Engineer: The target is a BclA C-terminal domain-containing protein from Lachnospiraceae.

Target sequence: MKEEYYENPCCILDNNICDTKRGFAYFSRSGDIVSDLDTNIIDFNDVPVMTEIFDYNEGSIKIKSAGWYYIQYIINIPYNDEISTSFAIYGNNEALEGTIIEVSNKKSNTTNCYGAQTIVKLEKNTEINIKSLENINLKFAKPYKNSLSIFILKLI

Starting minibinder: GKKKKINALKEVLSNLSKAFNNKFSYQVGDDDGELKVKIYFHDDDDDDDEEKKLIKILKEYVQEVVDFFKKKFNK

A model of the two together, with the target as the first chain:
């Protein structure tokens, strides 16, 4: 009698990656965009949505399963004052390719929406965070829902 | 509360749809205390084999997201 064996699609596509646990996460910040004075990390203050392959602590998202990830972030910048800075998603203190958003504008009393995304191979225990180039404190004139958000999807 | 959970589900579905090139749309609501979710996939009979595989993965993820939020909605 032959036993039936099911191939794991992750193992077929990448012989060195056999972790097939899928997962997703969504973290958001509402209100002012404020970076940490020492690290420039921007914390998320809304209730996290994450499956078991993620852990979260004070703006840093720990990846607990190696694989290929889709990562997307959106940031809403209020031009209540002149601003010249940049943002990126960092993995273990290295900016992820394709995620740098540069902003430079005079005071305009507008809020502009920016986004970037990438597909990247991440190792187990990689820490993901969003940093600004310099320390920032961007104030909204009125309460602003989801001023910053990140979505993470494990592809394989 | 329930309103915040519905908003979070909408945000996750919006981001998932964007990740898969808007291959689905959705409607989310609260019908007498029950989470109501409708998903409309934009799959085409002309899709090639690779695109069909992508849509299958998408449908699996949409189901995982919906199930995740249904577990949380009535707690």
């Amino acid at each position: 009698m032959k036993e039936e064996y099911y191939e794991n699609p992750c193992c077929i596509l990448d012989n060195n990656i056999c972790d097939t646990k899928r997962g997703f996460a969504y973290f958001s910040r509402s209100g002012d965009i404020v970076s940490d004075l020492d690290t420039n990390i921007i914390d998320f203050n809304d209730v996290p949505v994450m499956t078991e392959i993620f852990d979260y602590n004070e703006g840093s998202i720990k990846i607990k399963s190696a694989g290929w990830y889709y990562i997307q972030y959106i940031i809403n910048i209020p031009y209540n004052d002149e601003i010249s800075t940049s943002f990126a998603i960092y993995g273990n203190n290295e900016a992820l390719e394709g995620t740098i958003i540069e902003v430079s504008n005079k005071k305009s009393n507008t809020t502009n929406c920016y986004g970037a995304q990438t597909i990247v191979k991440l190792e187990k225990n990689t820490e993901i965070n969003i940093k600004s180039l310099e320390n920032i404190n961007l104030k909204f004139a009125k309460p602003y829902k989801n001023s910053l958000s990140i979505f993470i999807l494990k592809l394989i | 509360g329930k309103k915040k959970k519905i908003n979070a589900l909408k945000e996750v579905l919006s981001n998932l749809s964007k990740a898969f090139n808007n291959k689905f749309s959705y409607q989310v609501g609260d019908d007498d205390g029950e989470l109501k979710v409708k998903i409309y996939f934009h799959d085409d009979d002309d899709d090639d084999d690779e695109e069909k595989k992508l849509i299958k993965i998408l449908k699996e993820y949409v189901q995982e997201v919906v199930d995740f939020f249904k577990k949380k909605f009535n707690k």

Analyst: Every structure here is computed, and each verdict on binding is a prediction drawn from a modeled interface, not a measurement.

Engineer: What does F68->Y do, in the binder's second helix?

Analyst: It is predicted to improve binding. F68 lies against the target's F24, V49, M50 and T51. Tyrosine gives up T51 but keeps the rest, and its hydroxyl can reach the backbone of M50 for a hydrogen bond. That added polar anchor probably explains the gain, and Y68 enters the baseline.

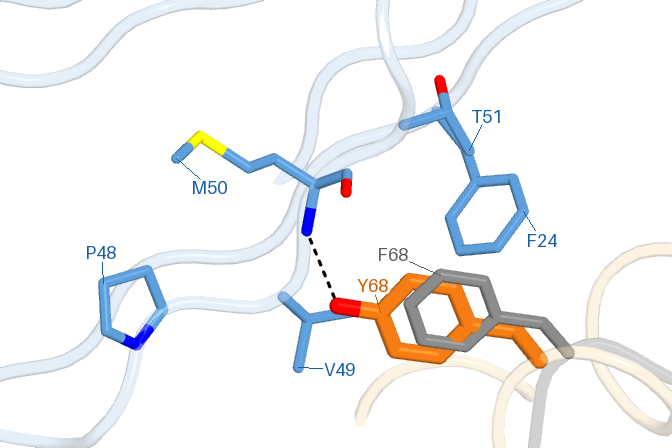
F68->Y beside target F24, V49, M50 and T51, with the old side chain gray, the new one orange and target residues blue. In every panel, a dashed line is a polar contact in that particular model; the discussion ignores those that don't recur across predictions.

Engineer: How about E11->A, in the first helix?

Analyst: Predicted affinity is about the same. Glutamate and alanine both rest against the target's Y26, so the acidic group seems to add little here. The baseline keeps E11.

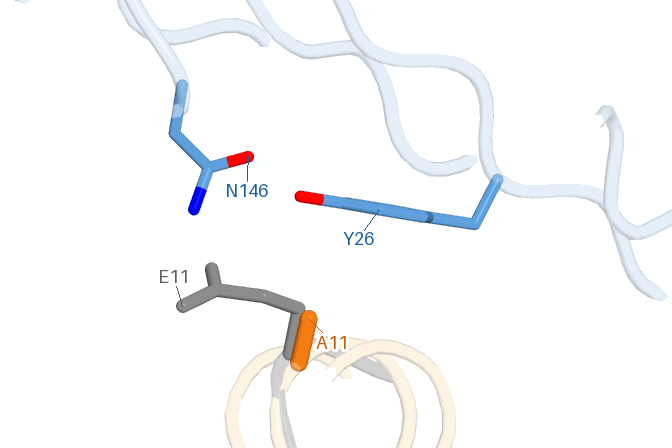
E11->A near target Y26 and N146.

Engineer: And Y68->V?

Analyst: The variant is predicted to bind far more weakly, with no reliable placement on the target. Valine is hydrophobic, but probably too short to cover the target's F24, V49 and M50 as a ring does, and it has no hydroxyl for the M50 backbone. Y68 stays.

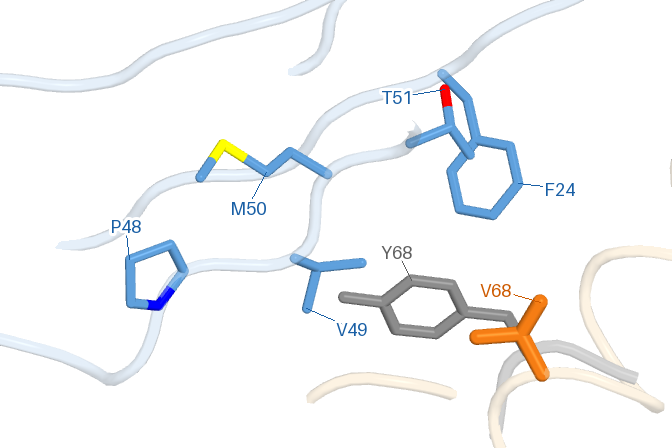
Y68->V laid onto the baseline pose, near target F24, V49 and M50.

Engineer: What happens with N15->D, in the first helix?

Analyst: Predicted binding is much weaker, and the complex becomes uncertain. N15 hydrogen bonds to the target's Q72 and sits against its F151. Aspartate has nearly the same shape, which suggests that the trouble is a negative charge partly buried beside an aromatic ring. The substitution is dropped.

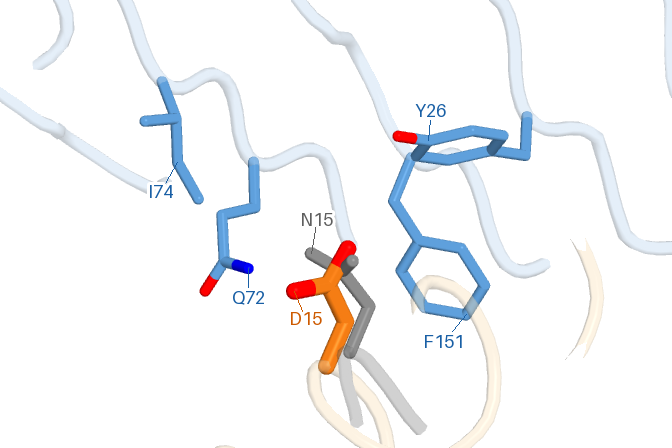
N15->D laid onto the baseline pose, near target Q72 and F151.

Engineer: The next step is Y61->E + E64->L + Y68->V, all in the second helix.

Analyst: Together they are predicted to impair binding severely, leaving no dependable pose. In the baseline, Y61 lies against the target's R22 and L153 and hydrogen bonds to the backbone of G23 and K154, while the binder's E64 touches target F24. Y68->V already causes a large predicted loss alone, so this says little about the other two. None is kept.

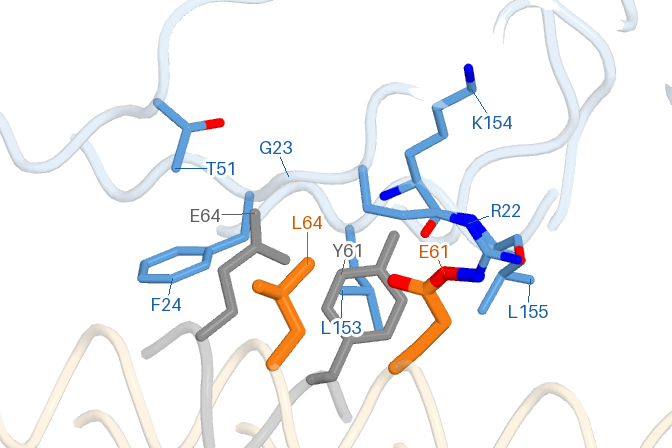
Y61->E and E64->L near target R22, F24, L153 and K154.

Engineer: What about E11->D?

Analyst: Predicted binding is essentially unchanged. Aspartate keeps the contact with the target's Y26 and adds hydrogen bonds to Y26 and N146, while the binder's E64 now touches target R22. The new bonds may only repay the cost of displacing water from those polar groups. E11 remains.

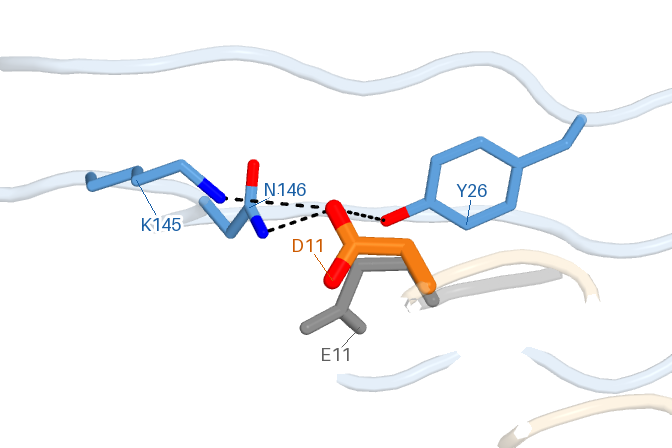
E11->D beside target Y26 and N146.

Engineer: How does F20->V + E60->R + Y61->E fare?

Analyst: Predicted affinity is far lower, and no trustworthy complex emerges. The binder's F20, in the first helix, loses the ring that meets target L153. E60 forms a salt bridge with the target's R22, so arginine there would set like charges together. Y61 loses both ring and hydroxyl. Any of these could contribute, and the baseline stands.

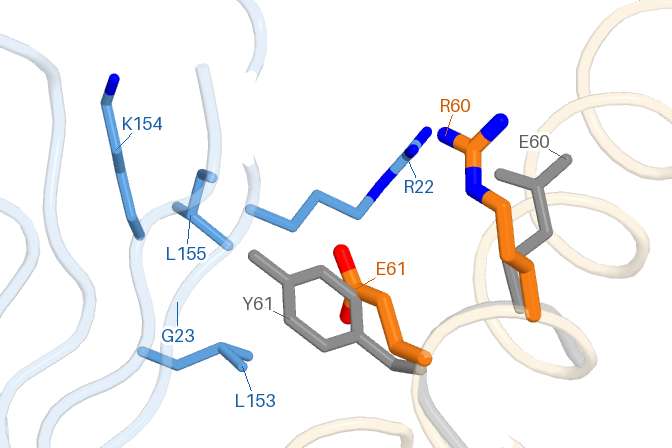
E60->R and Y61->E laid onto the baseline pose, near target R22, L153 and K154.

Engineer: And N7->R + L16->I + Y68->F?

Analyst: This combination is predicted to bind much more weakly, without a credible binding mode. Y68->F removes the hydrogen bond to the target's M50, but the starting design docks well with phenylalanine, so the first-helix substitutions are probably involved. N7 only grazes the target's K145, which arginine might repel. L16 fits against target F151 and L153, where isoleucine branches closer to the backbone and may fit poorly. All three are set aside.

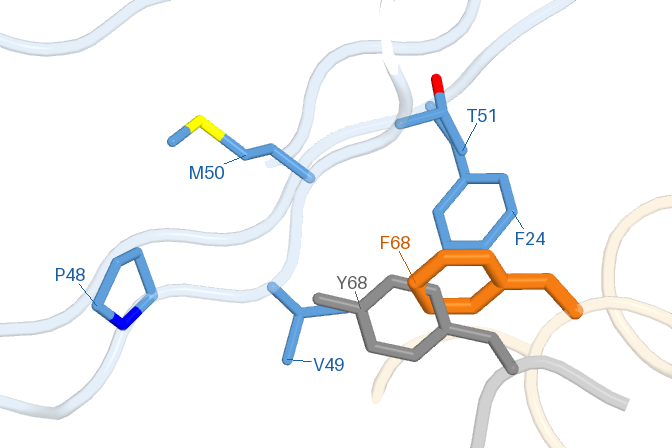
Y68->F near target F24, V49 and M50.

Engineer: What does L16->F do on its own?

Analyst: It is predicted to impair binding sharply, and the binder's placement becomes unreliable. Phenylalanine is hydrophobic like leucine, but larger and more rigid. I infer that the space beside the target's F151 and L153 demands a particular shape. The baseline keeps L16.

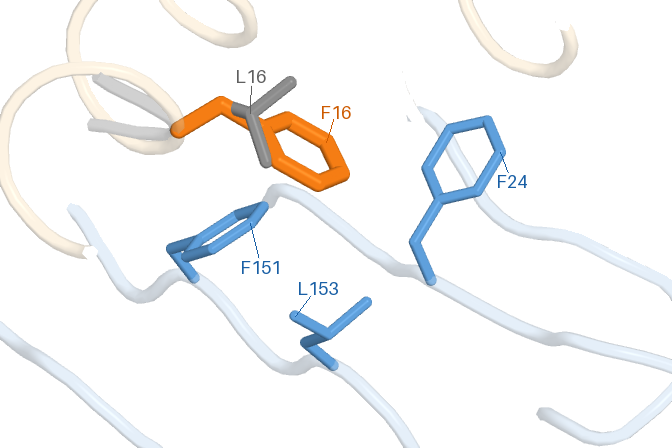
L16->F near target F24, F151 and L153.

Engineer: Next is K18->L, in the first helix.

Analyst: There is no appreciable change in predicted affinity. Lysine and leucine both lean on the target's Q72. A polar glutamine probably offers little reward for a more hydrophobic neighbor, and K18 stays.

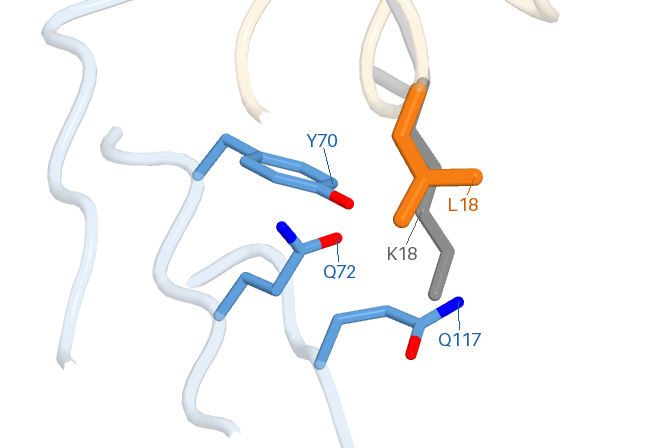
K18->L near target Y70, Q72 and Q117.

Engineer: What about Y61->F?

Analyst: Predicted binding is weaker, and the pose shifts. Without the hydroxyl, the hydrogen bonds to the target's G23 and K154 backbone disappear. The ring leaves R22 and settles against target F24, Y70, F151, I152 and L153.

The first helix is affected too. The binder's N15 trades target Q72 for hydrogen bonds to Y26 and N146, V12 loses target F24, and E11 leaves target Y26 and approaches the like-charged D46. The hydroxyl apparently helps hold the whole binder in register, so Y61 is retained.

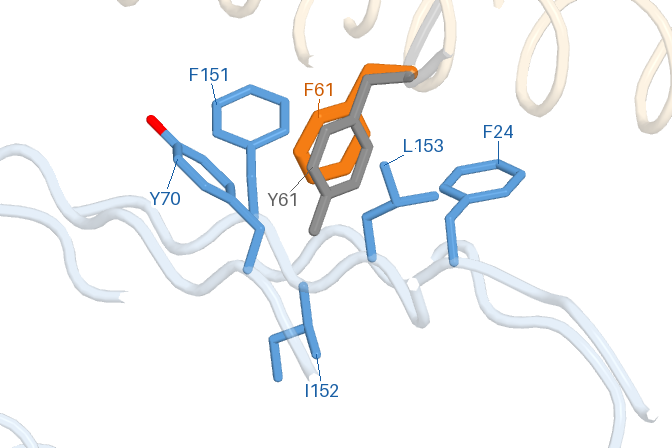
Y61->F with the old binder laid onto the new pose, near target F24, Y70, F151 and L153.

Engineer: How does A19->V + E60->L + E64->D turn out?

Analyst: The design is predicted to bind much more tightly. In the first helix, V19 keeps alanine's contact with the target's Y70 while offering more nonpolar surface. In the second, L60 replaces a salt bridge to target R22 with packing, and D64 takes over that salt bridge, whereas E64 lay against target F24. The binder's Y61 also gains packing and a backbone hydrogen bond with target I156. Meanwhile, binder N15 and K18 lose their links to target Q72, and L16 loses target F151.

Giving the target's arginine both a hydrophobic neighbor and a charge partner may help, but no substitution can be credited alone. All three join the baseline.

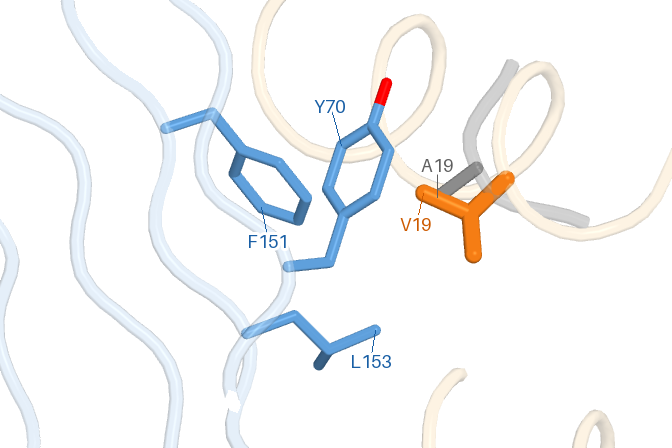
A19->V beside target Y70, F151 and L153.

Engineer: Then K4->M + L16->Q + F20->W, all in the first helix?

Analyst: Predicted affinity falls a long way, with no convincing pose. Methionine cannot make K4's salt bridge to the target's D46. Glutamine brings a polar group to where L16 meets target L153, and tryptophan adds bulk where F20 only brushes that same residue. Position 16 is a suspect given its earlier sensitivity, but the effects cannot be separated. The baseline is unchanged.

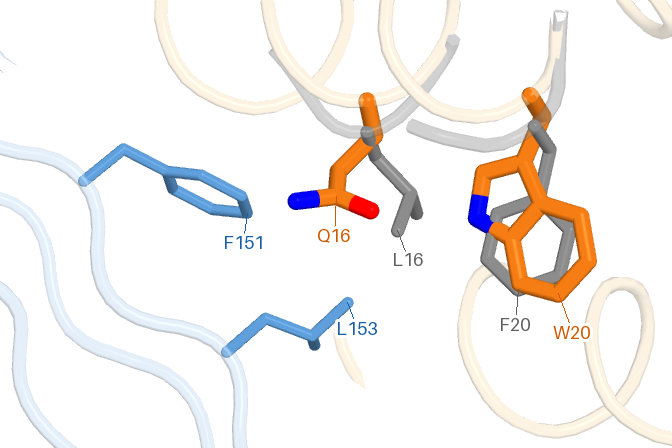
L16->Q and F20->W laid onto the baseline pose, near target F151 and L153.

Engineer: What comes of K4->R + A8->I + V19->I?

Analyst: Predicted binding stays about level. R4 preserves the salt bridge to the target's D46 and packs against it. A8 scarcely reaches target V49, whereas I8 meets target Y26. I19 extends from target Y70 to F151, which the binder's L16 also regains. However, Y61 loses its hydrogen bond to the target's K154 backbone. The gains and the loss may cancel, and none of these is carried forward.

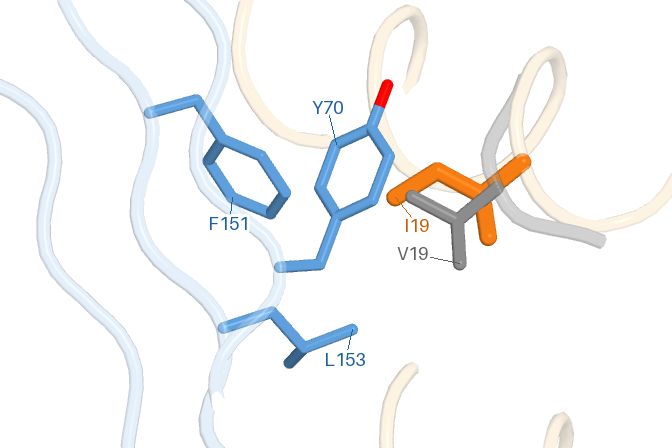
V19->I beside target Y70, F151 and L153.

Engineer: And L60->A + Y61->G + V65->L, in the second helix?

Analyst: Predicted binding is far weaker, and the docking is uncertain. Alanine shortens the side chain against the target's R22. Glycine removes Y61's packing on target R22, L153 and I156 and its hydrogen bonds to the K154 and I156 backbone, and it tends to loosen helices. Leucine may crowd target F24, where V65 sits. Losing Y61 is a likely cause, though it is not isolated here. The baseline holds.

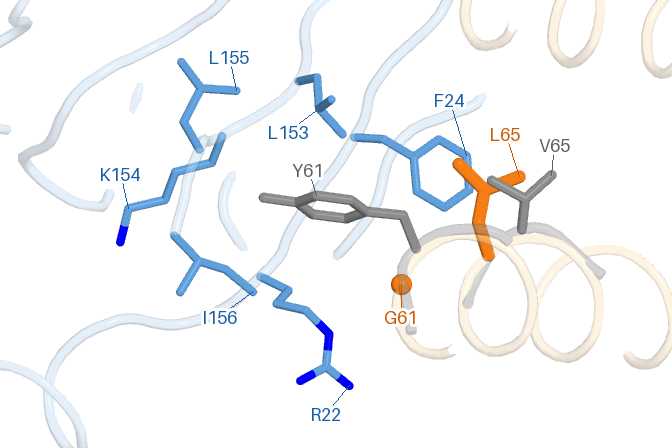
Y61->G and V65->L laid onto the baseline pose, near target R22, F24, L153 and I156.

Engineer: What does N15->R do?

Analyst: Predicted affinity is higher. In this baseline, N15 just rests on the target's F151. Arginine keeps that contact, reaches target I74 and hydrogen bonds to S149. Its long chain can plausibly cover nonpolar surface while carrying the charge out to a polar partner, which the short aspartate could not. The binder's K3 now comes near the like-charged target K145, but the balance is favorable, and R15 is kept.

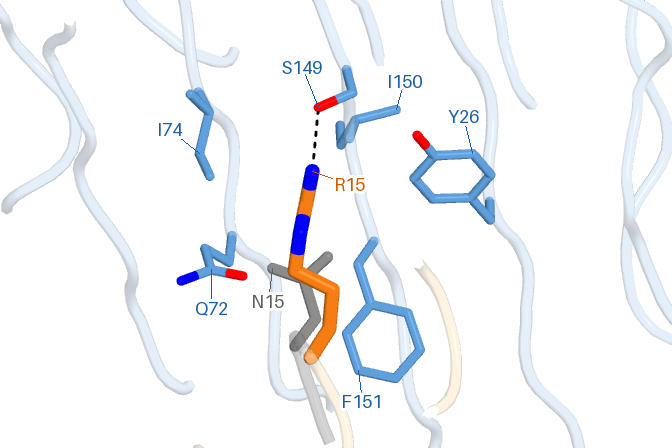
N15->R beside target I74, S149 and F151.

Engineer: Which design is best overall?

Analyst: The one carrying N15->R + A19->V + E60->L + E64->D + F68->Y. Its modeled interface is confident, and it is predicted to bind far more tightly than the starting design.

Final sequence: GKKKKINALKEVLSRLSKVFNNKFSYQVGDDDGELKVKIYFHDDDDDDDEEKKLIKILKLYVQDVVDYFKKKFNK

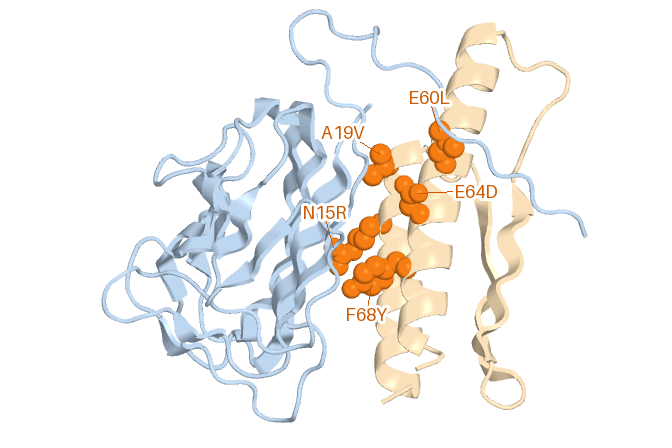
The final complex, with the target pale blue, the binder pale orange and the side chains that differ from the start as orange spheres.

Engineer: So what does this target want from a binder?

Analyst: The predictions favor two helices covering its hydrophobic strand surface, with tyrosines at binder positions 61 and 68 that both pack and hydrogen bond to its backbone. Y61 reaches target K154 and I156, and Y68 reaches target M50. Phenylalanine is less favorable at either position.

On the first helix, they favor leucine at 16 against target F151 and L153, and arginine at 15 reaching target I74 and S149. Valine at 19 against target Y70, with leucine at 60 and aspartate at 64 around target R22, is favored as a set. The binder's V12, I57, V65 and F69 supply further nonpolar contacts, though none is varied alone. Positions 11 and 18 appear tolerant.

The predictions argue against aspartate at 15, phenylalanine at 16, valine at 68 and removing the hydroxyl at 61. Extra hydrogen bonds or hydrophobic bulk do not automatically raise predicted affinity, so each side chain should suit the shape and polarity of the patch it faces.